# Charge and shape in an antibody interface with Elongin-B

This site on Elongin-B confronts a binder with both kinds of charge. An acidic loop, interspersed with hydrophobic side chains, lies alongside arginines and a lysine. An antibody has to offer each charge a suitable partner, fit against the loop, and compensate polar groups for the water they lose.

Target sequence: TDVFLMIRRHKTTIFTDAKESSTVFELKRIVEGILKRPPDEQRLYKDDQLLDDSKTLGECGFTSQTARPQAPATVGLAFRADDVFETLRIESFSSPPELPDVMKPQDSGSGTNEQAVQ

Starting antibody Fv: VH: QVQLQQSGPRLVRPSQTLSLTCAISGDSVTNDSYAWSWIRQSPSRGLEWLGRTYYDDKWHDDYAVSVKSRITVNPDTSRNQFTLQLNSVTPEDTALYYCARSDASTIPGNGVLPYWGQGTLVTVSS VL: QSALTQPASVSGSPGQSITISCTGTSSEVKKLKSVSWYQQHPDKAPKVLLYEVSERRSGVSSRFSGSKSGNTASLTISGLQAEDQADYHCSSFTSSGKLVFGGGTKLTVL

The structures and binding effects described here are all calculated, and none has been measured. Residues are numbered sequentially along each chain, not by an antibody numbering scheme. Each candidate is made from and compared with the current lead, which at first is the starting design.

## 1. Heavy-chain D103H

Heavy-chain D103, in CDR-H3, only grazes target E86 and T87. Replacing it with histidine is predicted to improve binding greatly, and this candidate becomes the current lead.

The histidine rests against target A81, V84, F85 and E86 and hydrogen-bonds to the backbone of A81 and E86. The likely benefit is that a ring fitting the acidic loop replaces a charge ill suited to it. Elsewhere, heavy-chain S33, Y34 and D56 gain contacts with target R9, A81 and K11, respectively. Heavy-chain V112 leaves target V84, and light-chain E52 loses its salt bridge to target R43.

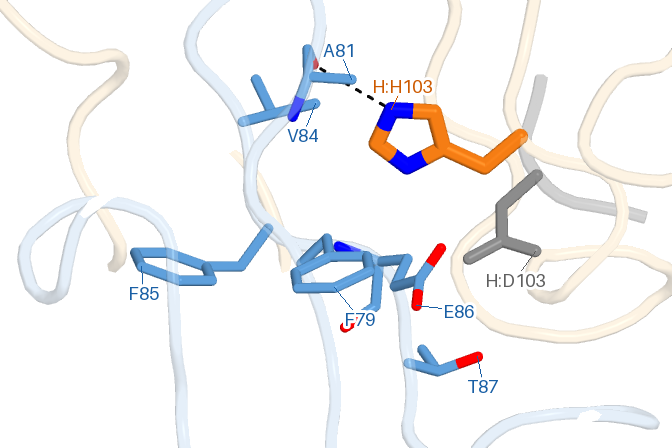
Heavy-chain D103H, with the old side chain in gray, the new one in orange, and target residues including A81, V84, F85 and E86 in blue. Only one of the repeated predictions is pictured each time, with dashes for its possible hydrogen bonds; some don't hold up in repeat predictions, and the text doesn't count them.

## 2. Light-chain R57N

In CDR-L2, light-chain R57 lies against target D83 and V84 and forms a salt bridge with D83. The asparagine variant underperforms by a wide margin in silico, so arginine stays.

No reliable model of the bound complex emerges, leaving the new contacts unknown. A short, neutral amide presumably cannot supply arginine's reach or its attraction to the acidic loop.

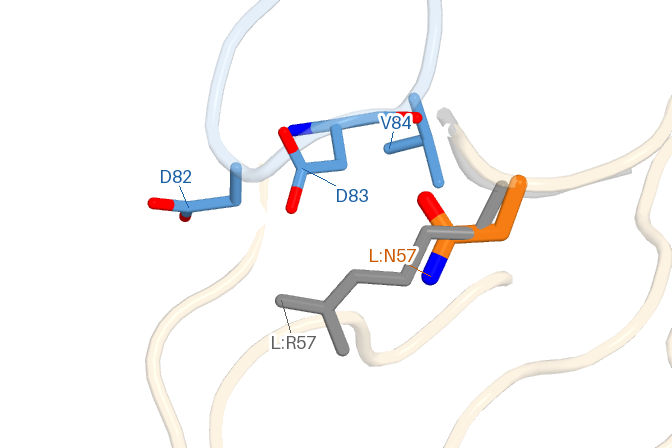
Light-chain R57N, shown with target D82, D83 and V84.

## 3. Heavy-chain D56W/H103K

Heavy-chain D56, in CDR-H2, pairs with target K11 but also sits near the like charge of target E91. Heavy-chain H103 holds the acidic loop through packing and hydrogen bonds. Introducing tryptophan and lysine together is expected to reduce affinity sharply, and neither is kept.

The bound arrangement is too uncertain to interpret. The loss of a salt bridge, the added bulk of tryptophan and the removal of the histidine ring could each contribute, but their effects cannot be separated.

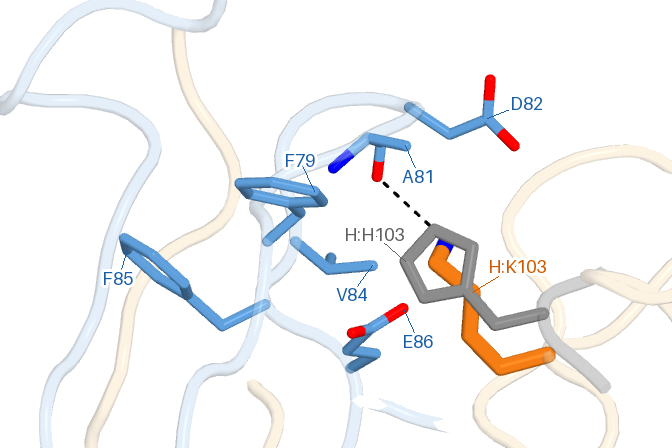
Heavy-chain H103K, shown with target residues including A81, D82, V84 and E86.

## 4. Light-chain S58K

Light-chain S58, in CDR-L2, touches target R80 and D83 and hydrogen-bonds to R80 and the D83 backbone. With lysine here, the candidate outperforms the current lead in silico and takes its place.

Lysine preserves the packing and the main-chain hydrogen bond to target D83, but gives up the bond to R80 and brings a positive charge close to that arginine. Meanwhile, heavy-chain H103 shifts a hydrogen bond from the backbone of target E86 to that of V84. These contacts do not readily explain the gain.

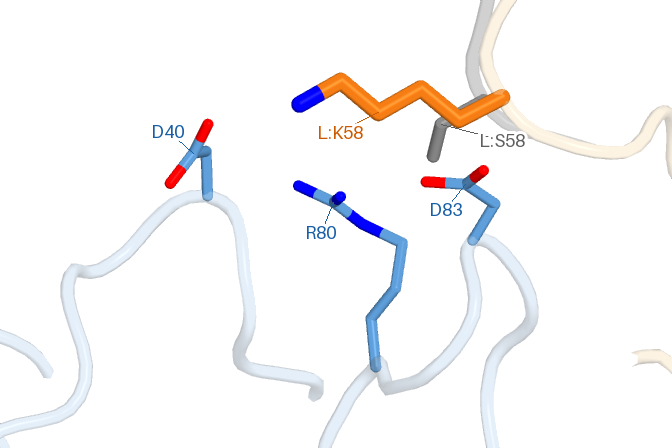
Light-chain S58K beside target D40, R80 and D83.

## 5. Heavy-chain H103F

Heavy-chain H103 now contacts target A81 and E86 and hydrogen-bonds to the backbone of A81 and V84. Phenylalanine leaves predicted binding about the same, and histidine is retained.

The phenyl ring cannot form those hydrogen bonds, but it covers target A81, V84, F85 and E86. Heavy-chain N110 and light-chain E52 also gain hydrogen bonds to target T87. Broader packing and these adjustments may offset the polar contacts lost, suggesting that either ring suits the position.

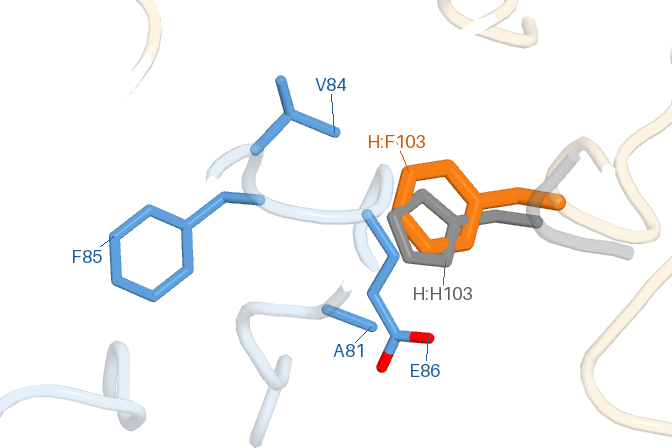
Heavy-chain H103F against target A81, V84, F85 and E86.

## 6. Heavy-chain S33D/light-chain K98Q

Heavy-chain S33, in CDR-H1, hydrogen-bonds to target R9, whereas light-chain K98, in CDR-L3, has no persistent contact with the target. Changing them to aspartate and glutamine is expected to enhance affinity, and both mutations enter the current lead.

The aspartate forms a salt bridge with target R9 and a hydrogen bond with H10, while the glutamine remains unengaged. A better charge match with this basic patch is a plausible explanation, although neither mutation is tested alone and the gain belongs to the pair.

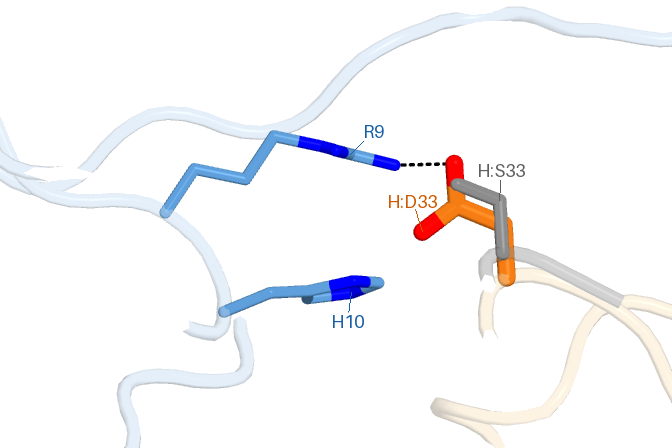
Heavy-chain S33D next to target R9 and H10.

## 7. Heavy-chain D57E

Heavy-chain D57, in CDR-H2, forms a salt bridge with target K11. Lengthening it to glutamate makes no appreciable difference in silico, so aspartate remains.

Glutamate makes the same salt bridge. The flexible lysine can probably meet a carboxylate on either length of side chain.

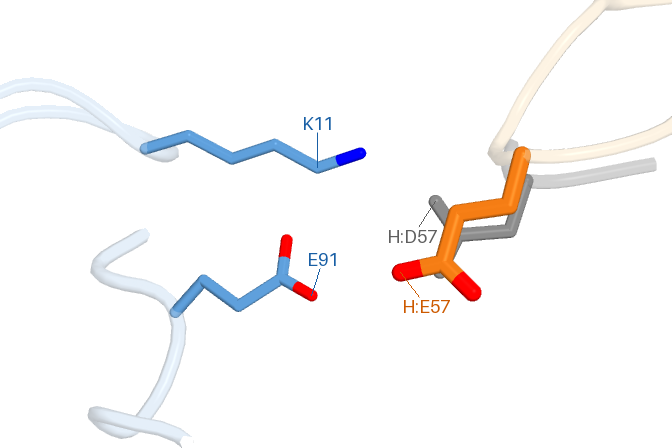
Heavy-chain D57E with target K11 and E91.

## 8. Heavy-chain G109T

Although it belongs to CDR-H3, heavy-chain G109 makes no lasting contact with the target. The threonine variant is predicted to bind about as well as the current lead and is not carried forward.

Threonine finds no partner on the target either. The position appears to tolerate a small, branched side chain without profiting from it.

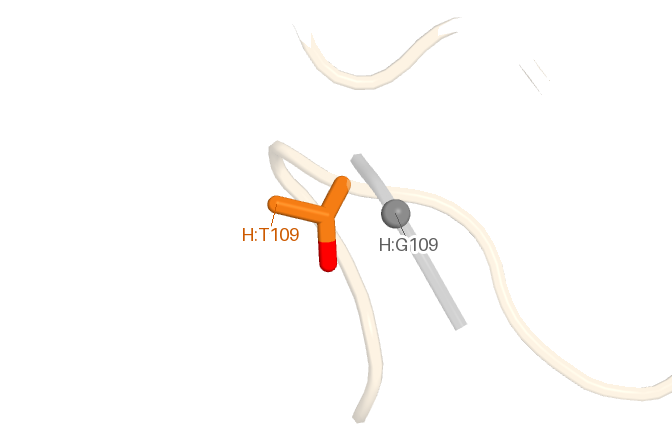
Heavy-chain G109T, with no target residue near enough to be drawn.

## 9. Heavy-chain H103I

In the current lead, heavy-chain H103 nestles against target A81, V84 and E86, still bonded to the backbone of A81 and V84. Isoleucine is predicted to impair binding and is set aside.

The new side chain touches only target E86, and heavy-chain S105 loses its hydrogen bonds to target T87. Since phenylalanine is tolerated here, the position seems to call for a flat ring, which a branched aliphatic group cannot imitate despite being hydrophobic.

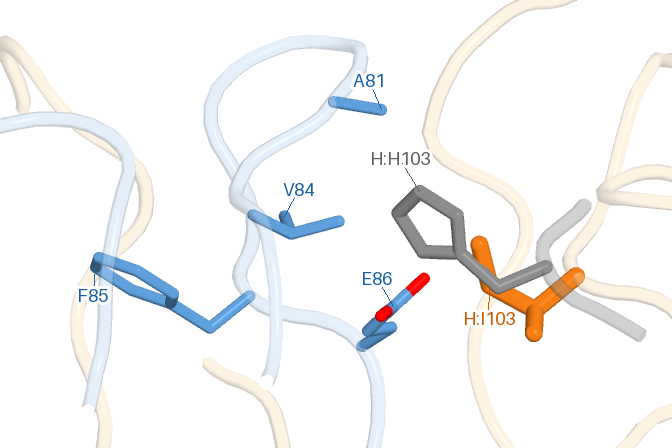
Heavy-chain H103I with target A81, V84, F85 and E86.

## 10. Heavy-chain R101N

Heavy-chain R101, in CDR-H3, makes a salt bridge with target D82. The candidate bearing asparagine underperforms in silico, leaving the current lead unchanged.

Asparagine hydrogen-bonds to target D82, and heavy-chain Y34 moves from target A81 to D82, but neutral partners apparently do not replace the ion pair. Other shifts may add to the cost: heavy-chain S105 loses hydrogen bonds to target T87, and heavy-chain D33 comes near the like charge of target E86.

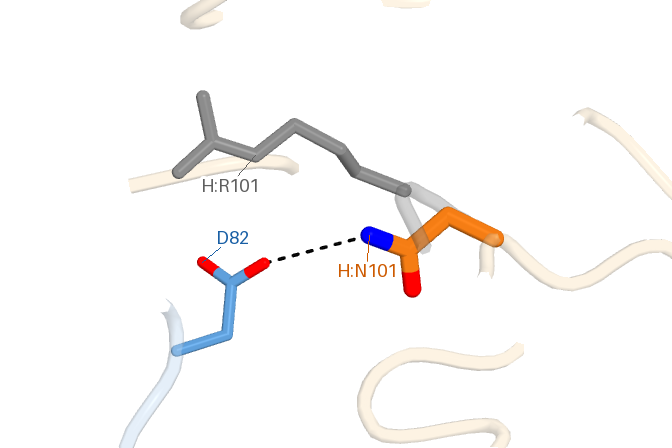
Heavy-chain R101N beside target D82.

## 11. Light-chain R57H

Light-chain R57 combines its salt bridge to target D83 with packing against D83 and V84. A histidine here is expected to reduce affinity severely, and arginine is kept.

Histidine maintains the packing and hydrogen-bonds to the backbone of target D82, but the salt bridge disappears. New contacts from heavy-chain H103 to target F85 and from light-chain E52 to target R43 do not make up the deficit. Because histidine is mostly uncharged at neutral pH, this result and the asparagine variant both suggest a need for a long, positive side chain.

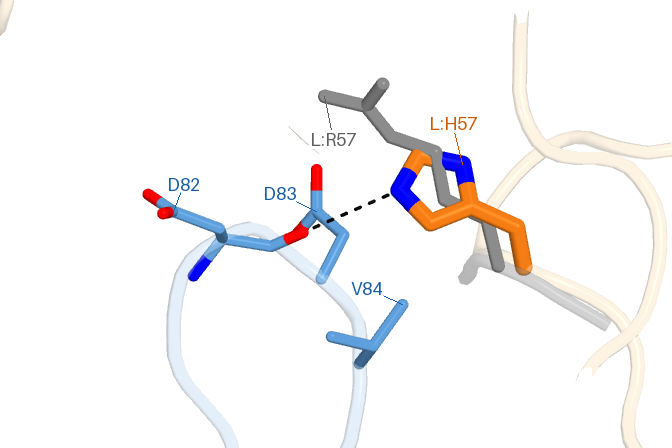
Light-chain R57H alongside target D82, D83 and V84.

## 12. Heavy-chain R101K/light-chain E55Y

Both original residues form salt bridges: heavy-chain R101 with target D82, and light-chain E55, in CDR-L2, with target R43. The combination of lysine and tyrosine is predicted to impair binding and is not adopted.

Lysine keeps the bridge to target D82, whereas tyrosine simply leans against target R43. Light-chain E52 and heavy-chain D56 gain bridges to target R43 and R89, respectively, and heavy-chain Y34 loses contact with target A81. The penalty could reflect the missing glutamate, the different geometry of lysine's charged group, or both.

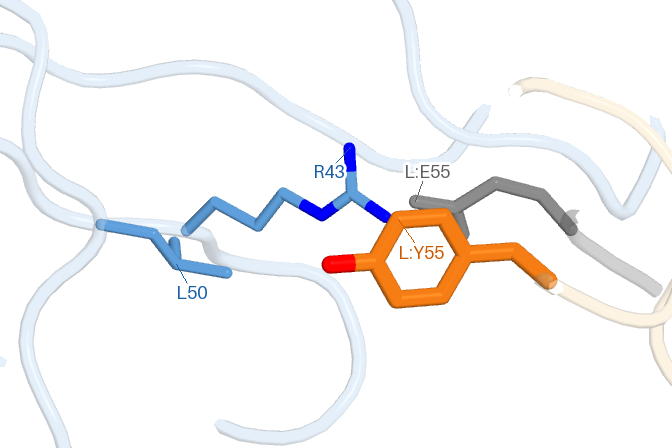
Light-chain E55Y with target R43 and L50.

## 13. Light-chain K58N

Light-chain K58 contacts target D83 and the like-charged R80, and its main chain hydrogen-bonds to that of D83. Asparagine performs on a par with it in silico, so lysine stays.

The packing and the backbone bond persist, while the close approach of positive charges is gone. Charge therefore seems to matter little here, and the contacts leave lysine's earlier advantage over serine unexplained.

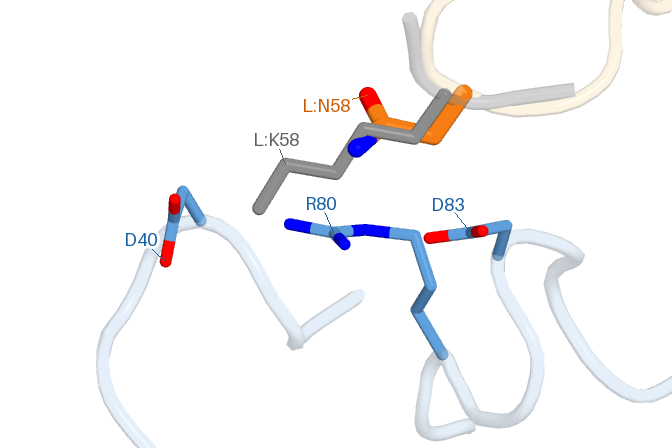
Light-chain K58N near target D40, R80 and D83.

## 14. Heavy-chain T106N/Y115H

Within CDR-H3, heavy-chain T106 just brushes target T87, and heavy-chain Y115 rests against target D82. Expected affinity is essentially unchanged with asparagine and histidine in their places, and the current lead stands.

Asparagine has no stable target contact, and histidine takes over the packing against target D82, so a smaller ring may suffice there. Heavy-chain S105 loses hydrogen bonds to target T87 without an evident net cost, a caution against blaming similar losses for other outcomes.

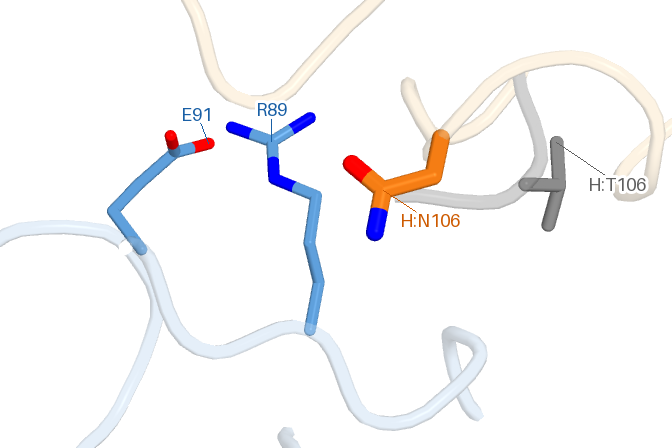
Heavy-chain T106N with target R89 and E91, the old binder superimposed on the new pose.

## 15. Heavy-chain R101Y

This mutation puts tyrosine in place of heavy-chain R101, the salt-bridge partner of target D82. The candidate underperforms heavily in silico and is dropped.

Tyrosine touches and hydrogen-bonds to target D82, which also gains a bond from heavy-chain H103, and light-chain E52 pairs with target R43. Heavy-chain Y34 loses its contact with target A81, and heavy-chain S105 loses bonds to target T87. As with asparagine, the missing charge is the likely cause, and accommodating a bulky ring may explain the larger penalty.

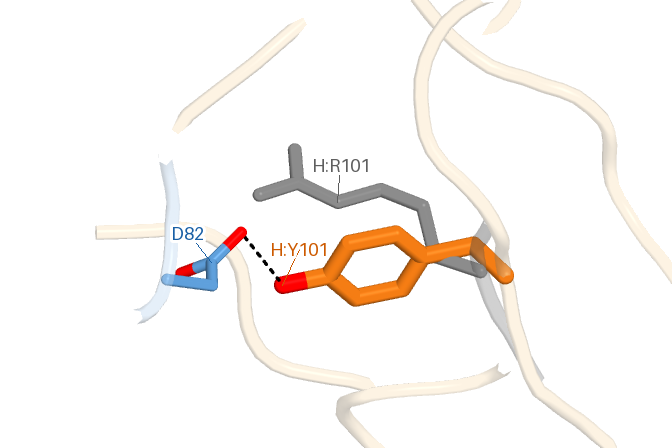
Heavy-chain R101Y with target D82, the old binder superimposed on the new pose.

## What the site asks of a binder

The best design overall is candidate 6, which carries heavy-chain S33D/D103H and light-chain S58K/K98Q. It is predicted to bind far better than the starting design, and its interface is modelled with confidence.

Final sequence: VH: QVQLQQSGPRLVRPSQTLSLTCAISGDSVTNDDYAWSWIRQSPSRGLEWLGRTYYDDKWHDDYAVSVKSRITVNPDTSRNQFTLQLNSVTPEDTALYYCARSHASTIPGNGVLPYWGQGTLVTVSS VL: QSALTQPASVSGSPGQSITISCTGTSSEVKKLKSVSWYQQHPDKAPKVLLYEVSERRKGVSSRFSGSKSGNTASLTISGLQAEDQADYHCSSFTSSGQLVFGGGTKLTVL

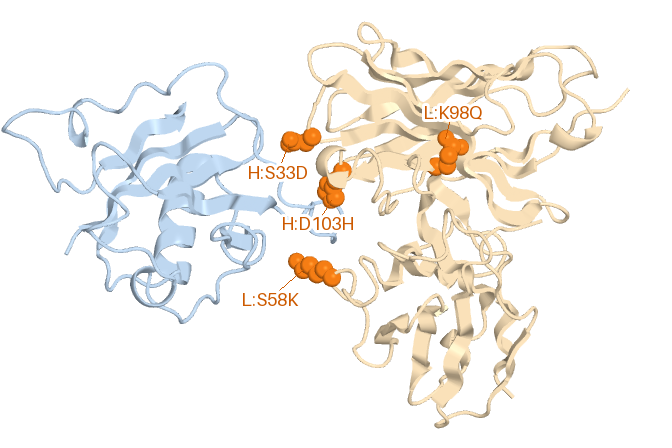
The whole final complex, with Elongin-B in pale blue, the antibody in pale orange, and side chains that differ from the start as orange spheres.

The predictions favor arginine at heavy-chain 101 and light-chain 57, paired with target D82 and D83. They also favor a flat ring, histidine or phenylalanine, at heavy-chain 103, against the target loop from A81 to E86.

Around this core, the preferred design meets basic residues with acids: heavy-chain D33 faces target R9, heavy-chain D32, D56 and D57 surround target K11, and light-chain E55 pairs with target R43. Support for these is less direct, resting largely on modelled contacts and paired mutations. There is some latitude at light-chain 58, which accepts lysine or asparagine, at heavy-chain 57, which accepts either acid, and at heavy-chain 109, which accepts glycine or threonine.

The predictions argue against aspartate or isoleucine at heavy-chain 103, and against exchanging either key arginine for a neutral residue, even one that still touches or hydrogen-bonds to the acidic loop.